Biochemist: The target is a bacterial corrinoid adenosyltransferase: MGLFFTGKGDKGSSHIGKKKYPKDSPVVETLGDLDELNSFIGVVKTQVHRASLGKKLEQIQENLFIIQARIAWLMYPKFPSPQITQDKIKTMEKEIDSIEKRIKPERGFIVSGSDSVASWLDMLRAISRRAERRIVKLHKTKPLPQEILAYLNRLSSYLYALARLEVAQSKKKEKHPSYQ

The starting antibody Fv, numbered sequentially along each chain, is: VH: QVQLQQSDAELVKPGASVKISCKASGYDFTSLAMHWVKQKPEQGLEWIGYINTYKGTAKYNEKFKGKATLTADKSSSTAYMQLNSLTSEDSAVYFCKMFIVDYWGQGTTLTVSS VL: DIVMTQSQKFMSTSLGNRVSVTCKASQNVRRFLAWFQQKPGQSPKTLIYSASIRHSGVPDRFTGSGSGTDFTLTINNVQSEDLAEYFCQQFRPDSNTFGGGTKLEIK

Computed backbone of the complex, before any changes:
């Protein structure tokens, strides 16, 4: 269902651009894991209702599409592809820092999985770490732009920060209604 | 801590309707969809559908369209499932749950008997 | 409709053994697959999601493998508390179906 996987690989091969690759090649496996992460983000978007979180997840999806396109281009360069830029990484870092400043120190032992939305974000974090390991493995044999490695590394921290923010916002909403 | 508290077991006659409740606490009820699952002994689990607890819109497994109606009351943080035109095939344990994550209600046993 | 088939309804084993529970999808579900454990009288709980990722708190003797249509839950060093029914579930977008379940008995 991604840009670079059409289902034509049922015969033990996959297409990236015009060139076929074995289904177990490191490039195909890496693109597959990234596509899977992107699709899981799509599932989470259908289940969570906070608009600000949905927009952040969508932005991650767009950046993952850029990364997938760039990895495919590096293996089969035919047309220009966009690159994930350092600015995208710095944006995530700024947002992580902002979230950390918003979360009060008195709640410093917030445990992942203590809130339903946070549990979804923890799932995405685990899937992102699996994709990151695949990218690191590919990088050993086919060097990738450092921005791709940095983005995936920071993404896991970003998903963690979003999970902590959701826990904090959930408890804040419980305290604000007139019932208290 | 998240809790999903379901209404008590029901014994009803064929042809009747029943409304099962699921009261959520420990999180923002409107932040996440609520799912419903049917479990019959020896037949396993069936997904019924989910409700968007913010918008009030539902999605259903095609098998349960017309059988189940999902609603949500934001003010009481309670989701509801109404089952219509009950038959013995509707006798089961019904769960509300969060998708994939480990937050399930305790289950509501429905017995349809004459 | 994506049909999930667990061909073995019952399995019996001894403490310390290795068992494998299988699940087959009628269509490619990639890795949109989860495994649940349901002990008698309890609500199900998640063991594995995304085919192979253990949920928080699940012992490492539980492992999941597979993608596409063929999936396996492996329990190494079976313990007495593993007496339960095990279900797979596919959750591709806009689709949710469960396998029929596999009851594990320990002798």
């Amino acid at each position: 269902m991604g840009l670079f996987f059409t289902g034509k690989g049922d015969k033990g091969s996959s297409h990236i651009g015009k060139k076929k690759y074995p289904k177990d090649s490191p490039v195909v496996e890496t693109l597959g894991d990234l596509d899977e992460l992107n699709s899981f983000i799509g599932v989470v978007k259908t289940q969570v209702h906070r608009a600000s979180l949905g927009k952040k997840l969508e932005q991650i999806q767009e950046n993952l599409f850029i990364i997938q396109a760039r990895i495919a281009w590096l293996m089969y360069p035919k047309f220009p592809s966009p690159q994930i830029t350092q600015d995208k990484i710095k944006t995530m870092e700024k947002e992580i820092d902002s979230i950390e400043k918003r979360i009060k120190p008195e709640r410093g032992f917030i445990v992942s999985g203590s809130d339903s939305v946070a549990s979804w974000l923890d799932m995405l974090r685990a899937i992102s770490r699996r994709a990151e390991r695949r990218i690191v493995k590919l990088h050993k044999t086919k060097p990738l732009p450092q921005e791709i490695l940095a983005y995936l590394n920071r993404l896991s921290s970003y998903l963690y920060a979003l999970a902590r923010l959701e826990v904090a916002q959930s408890k804040k909403k419980e305290k604000h209604p007139s019932y208290q | 801590q998240v809790q999903l508290q379901q209404s008590d077991a029901e014994l009803v006659k064929p042809g009747a309707s029943v409304k099962i409740s699921c009261k959520a606490s420990g999180y923002d009820f409107t932040s996440l969809a609520m799912h419903w699952v049917k479990q019959k002994p020896e037949q396993g689990l069936e997904w019924i559908g989910y409700i968007n607890t913010y918008k009030g819109t539902a999605k259903y497994n095609e098998k349960f369209k017309g059988k189940a109606t999902l609603t949500a009351d934001k003010s009481s943080s309670t989701a509801y499932m109404q089952l219509n035109s009950l038959t013995s095939e509707d006798s089961a344990v019904y769960f509300c749950k969060m998708f994939i994550v480990d937050y399930w209600g305790q289950g509501t046993t429905l017995t349809v008997s004459s | 409709d994506i049909v999930m088939t667990q061909s073995q309804k019952f399995m019996s084993t001894s403490l310390g053994n290795r068992v494998s529970v299988t699940c087959k999808a009628s269509q490619n579900v990639r890795r949109f697959l989860a495994w649940f454990q349901q002990k008698p009288g309890q609500s199900p709980k998640t063991l594995i999601y995304s085919a192979s990722i253990r949920h928080s708190g699940v012992p490492d003797r539980f492992t999941g493998s597979g993608s596409g249509t063929d999936f396996t839950l492996t329990i190494n060093n079976v313990q007495s508390e593993d007496l339960a029914e095990y279900f797979c579930q596919q959750f591709r977008p806009d689709s949710n179906t469960f396998g029929g379940g596999t009851k594990l008995e320990i002798k």

None of these binders has been made or tested, so all structures and outcomes are predictions.

What does VH T30L/A33L do?

Structural biologist: The modelled interface deteriorates sharply. In the parent, both residues use their backbones to hydrogen-bond to target H49, and VH A33 also bonds to and rests against target Q47. The mutant has no reliable pose. Leucine may crowd this close approach, though either edit could be responsible.

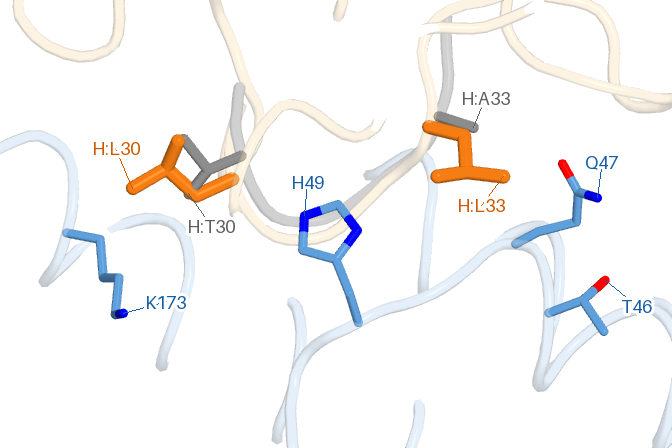
VH T30L/A33L with target T46, Q47, H49 and K173; in close-ups, old side chains are gray, new ones orange and target residues blue. Dashes in these pictures mark polar contacts in a single prediction; only those that persist from model to model count as bonds in the text.

Biochemist: And VL P93S, in CDR-L3?

Structural biologist: This improves the modelled interface and becomes the parent. Proline lies against target V43, whereas serine makes no lasting contact. Elsewhere, VH D28 gains a salt bridge to target R50. The local contacts don't explain the gain; perhaps the loop benefits from a freer backbone.

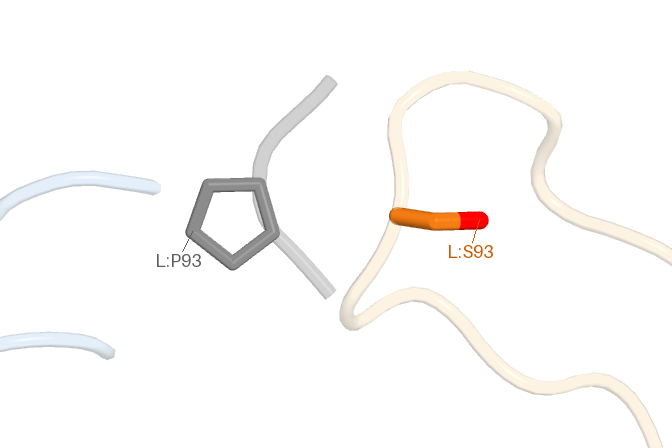
VL P93S, with the old binder overlaid on the new pose and no target residue near enough to draw.

Biochemist: What about VH N52Y/Y103T?

Structural biologist: The modelled interface deteriorates badly. Tyrosine at VH 52 keeps asparagine's contact with target H49 and adds a hydrogen bond to the target T46 backbone. Threonine at VH 103 gives up a faint touch on target S116, and VH I100 loses target W120. I can't apportion the damage between the edits.

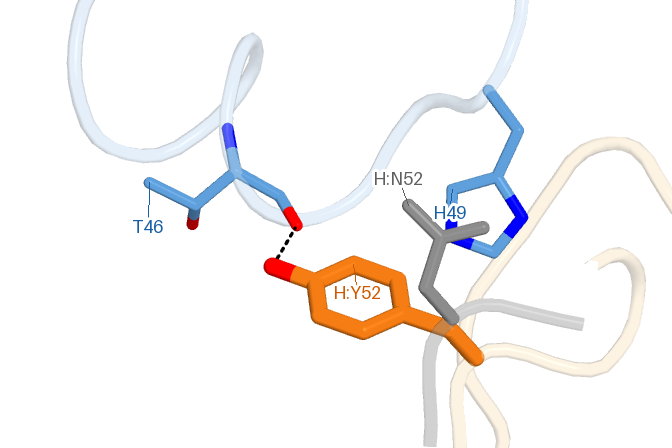
VH N52Y beside target T46 and H49.

Biochemist: Suppose we pair VH L32V with VL R30Y?

Structural biologist: The modelled interface improves, and both edits carry forward. The pose shifts, with valine meeting target W120 where leucine met V48, S116 and V117. Tyrosine replaces arginine's salt bridge to target D35 with a hydrogen bond and lies along D35 and E36. VH V2 gains target S114, while the bridge to target R50 goes. The benefit may come from the overall reseating.

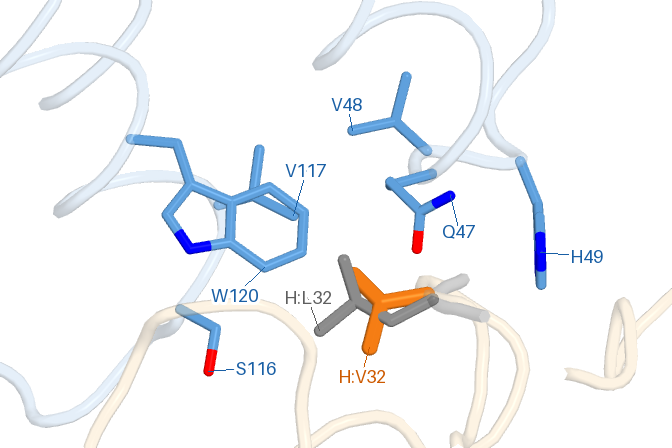
VH L32V among target Q47, V48, H49, S116, V117 and W120.

Biochemist: How does VH I100L with VL F32L fare?

Structural biologist: The modelled interface improves, making this the parent. VH L100 keeps target F40 and M123 but releases W120; VL L32 keeps target E36 and F40 but releases I127. Meanwhile, VH F99 gains contact with target F40 and a backbone hydrogen bond to W120. Together, the leucines may let that ring settle better into the hydrophobic patch.

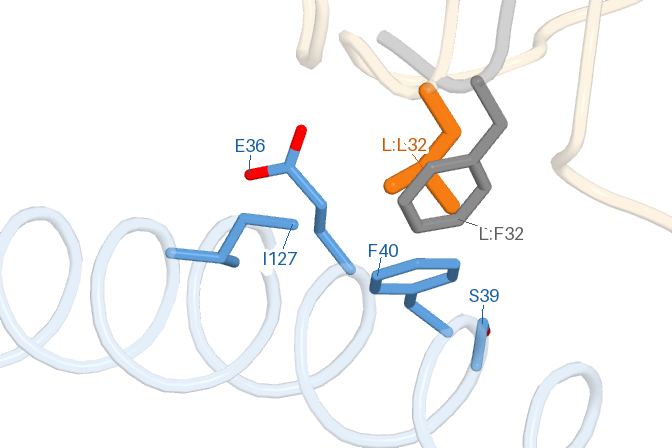
VL F32L with target E36, S39, F40 and I127.

Biochemist: Back in CDR-L3, what comes of VL S93R?

Structural biologist: The modelled interface deteriorates. Arginine only grazes target V43, as serine does, although VH D28 gains a salt bridge to target K173. The contacts give no clear reason, but a long, charged side chain may be a poor neighbor for valine.

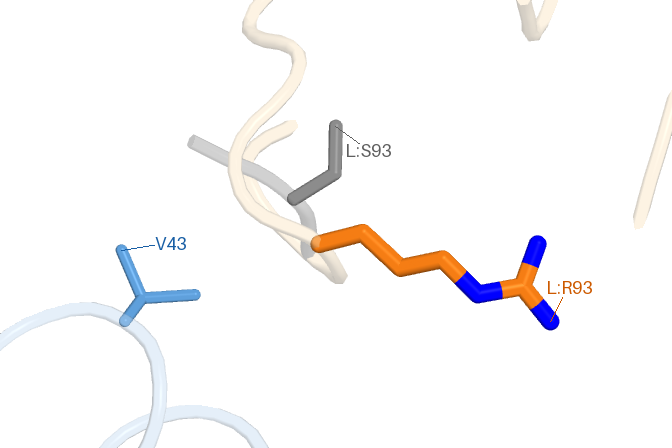
VL S93R near target V43.

Biochemist: And VH A33F/L100I?

Structural biologist: There is a large deterioration in the modelled interface. No dependable pose emerges to compare with alanine's hold on target Q47 or leucine's on F40 and M123. Isoleucine served at VH 100 in earlier parents, and both mutants with a bulky VH 33 lose their pose, so I suspect the phenylalanine, though it isn't isolated.

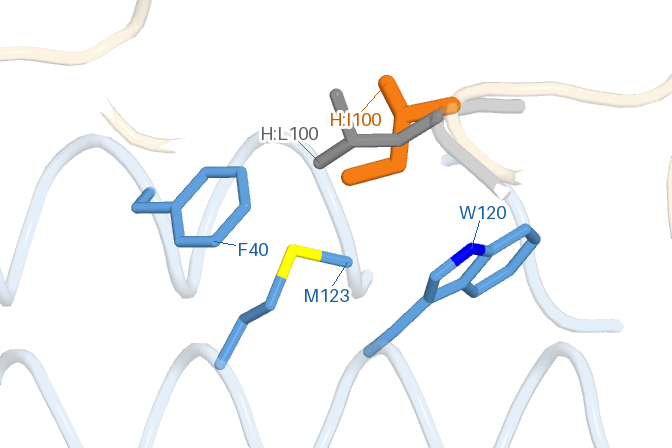
VH L100I with target F40, W120 and M123.

Biochemist: What does VH N52I do by itself?

Structural biologist: It makes the modelled interface deteriorate. In this parent, asparagine hydrogen-bonds to target H49 and the Q180 backbone. Isoleucine still touches H49, but its side chain can form neither bond, which plausibly explains the loss. VH V2 also leaves target S114.

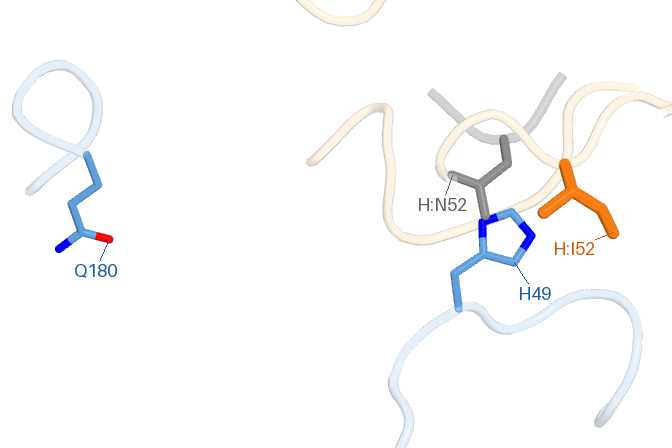
VH N52I with target H49 and Q180.

Biochemist: And its neighbor, VH T53I?

Structural biologist: Here too the modelled interface deteriorates. Both threonine and isoleucine merely brush target H49, but the backbone hydrogen bond from VH T30 to H49 disappears. The effect may be indirect, with the larger side chain disturbing CDR-H1.

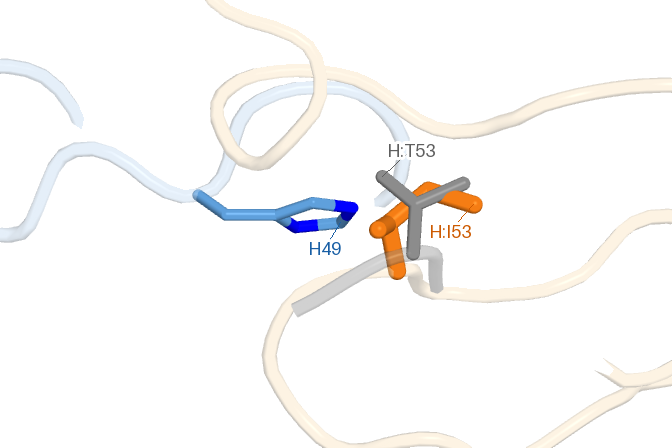
VH T53I near target H49.

Biochemist: What happens with VH S31T/N52Y?

Structural biologist: The modelled interface deteriorates. Threonine keeps serine's backbone bond to target H49 but loses Y179. Tyrosine turns to target T46, abandoning asparagine's bonds to H49 and Q180. VL gains contacts at target I127 and R130, but VL Y30 loses D35 and VH F99 loses F40. This fits a preference for asparagine at VH 52, though threonine may contribute.

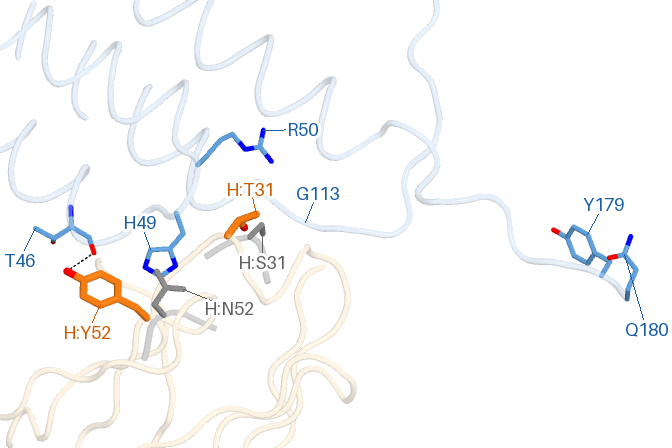
VH S31T/N52Y with target T46, H49, R50, G113, Y179 and Q180.

Biochemist: How about VH D28F/Y50T?

Structural biologist: The modelled interface deteriorates steeply. Phenylalanine exchanges aspartate's hydrogen bond to target Y179 for contact with H176, and threonine loses tyrosine's light touch on target T46 and Q47. The pose moves, separating VH V2 from target S114 and VL L32 from E36. Either the lost polar bond or the missing tyrosine bulk could be the cause.

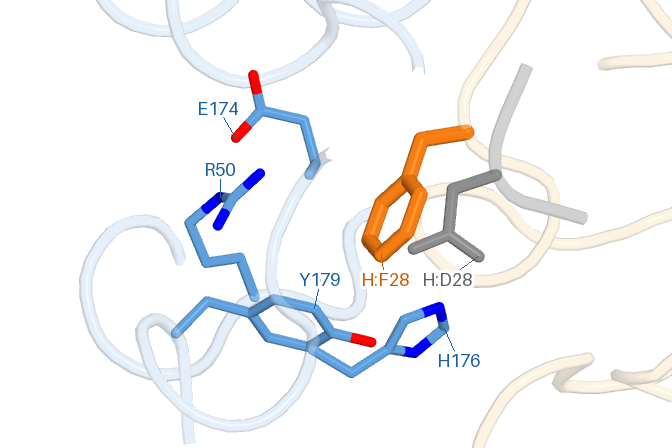
VH D28F with target R50, E174, H176 and Y179.

Biochemist: Now take VH S31G with VL Y30E.

Structural biologist: The modelled interface is essentially unchanged, so the parent stays. Glycine keeps the backbone bond to target H49 while losing Y179. Glutamate still touches target E36, but replaces tyrosine's hydrogen bond to D35 with a close approach of like charges. New contacts from VL Y49 and I53 to target I127, and VL S52 to target R130, may compensate.

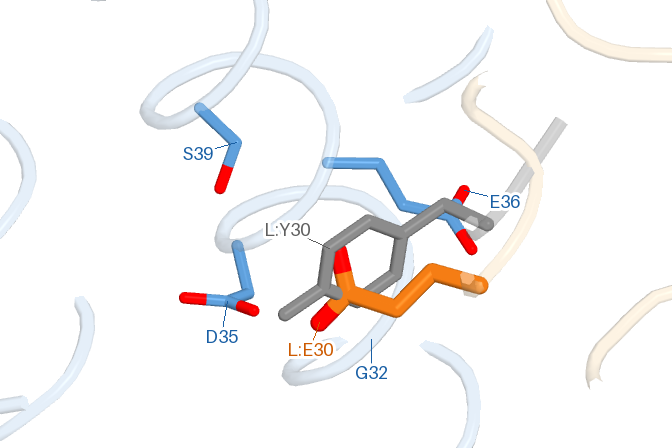
VL Y30E with target G32, D35, E36 and S39.

Biochemist: Does VH Y103H make a difference?

Structural biologist: The modelled interface holds about level, and the edit isn't kept. Tyrosine hydrogen-bonds to the backbone of target G113 and S114, while the shorter histidine only skims G113. VH V2 loses target S114, and VL Y30 picks up target G32. Those hydrogen bonds appear dispensable.

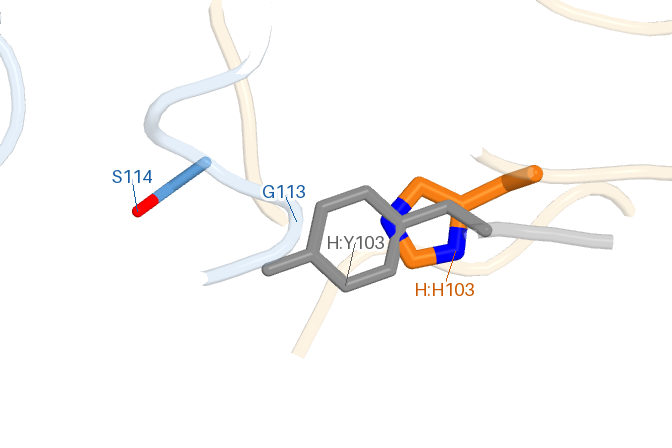
VH Y103H with target G113 and S114.

Biochemist: What of VH Y27Q?

Structural biologist: With glutamine, the modelled interface deteriorates. Tyrosine has no persistent target contact, whereas glutamine hydrogen-bonds to target S116. However, VH N52 loses its bond to target H49, and VH Y103 its bond to S114. The aromatic ring may support the shape of CDR-H1, which could matter more than the added contact.

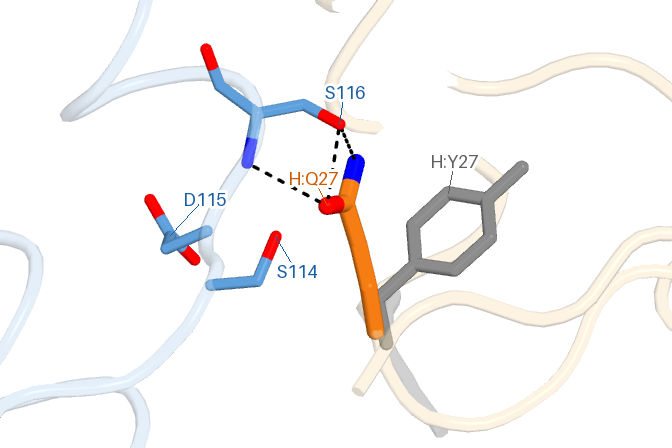
VH Y27Q with target S114, D115 and S116.

Biochemist: And VH S31P/F99W?

Structural biologist: Little changes in how the modelled interface fares, and the parent stands. Proline retains the backbone bond to target H49 and touches R50 instead of Y179. Tryptophan keeps phenylalanine's contacts with target F40, V43, Q47 and W120 and also reaches V44, while VH T30 loses its bond to H49. The larger ring seems to fit, but the pair brings no net gain.

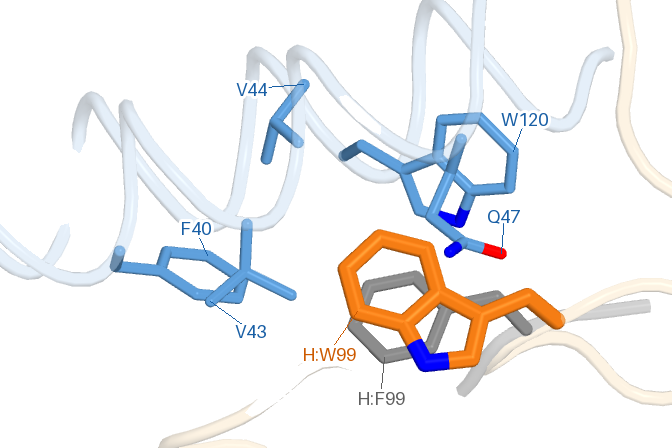
VH F99W among target F40, V43, V44, Q47 and W120.

Biochemist: Which design comes out best overall?

Structural biologist: The one with VH L32V/I100L and VL R30Y/F32L/P93S. Its modelled interface is confidently placed and greatly improved over the start.

Its sequence is: VH: QVQLQQSDAELVKPGASVKISCKASGYDFTSVAMHWVKQKPEQGLEWIGYINTYKGTAKYNEKFKGKATLTADKSSSTAYMQLNSLTSEDSAVYFCKMFLVDYWGQGTTLTVSS VL: DIVMTQSQKFMSTSLGNRVSVTCKASQNVYRLLAWFQQKPGQSPKTLIYSASIRHSGVPDRFTGSGSGTDFTLTINNVQSEDLAEYFCQQFRSDSNTFGGGTKLEIK

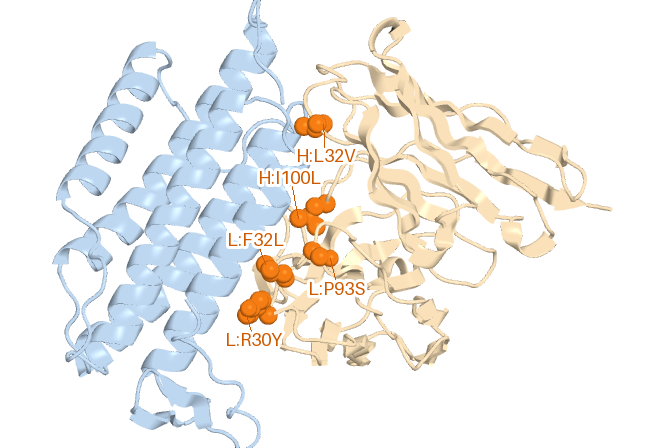
The final complex, with the target pale blue, the binder pale orange and side chains that differ from the start as orange spheres.

Biochemist: So what does this target want from a binder?

Structural biologist: The predictions favor hydrophobic side chains over the target's helical patch of F40, V43, W120 and M123: an aromatic at VH 99, with leucines at VH 100 and VL 32 and valine at VH 32, although those three arrived in paired edits.

At target Q47 and H49, they favor a close backbone approach by CDR-H1, with a small alanine at VH 33, and hydrogen bonds from VH H35 and N52. At the target's acidic D33, D35 and E36, VL R31 supplies salt bridges and VL Y30 a hydrogen bond, though VL 30 appears tolerant, as does VH 31. Serine is preferred to proline or arginine at VL 93.

They argue against replacing VH N52, isoleucine at VH 53 and glutamine in place of VH Y27. From paired edits only, they also warn against bulk at VH 33 and against VH D28F/Y50T.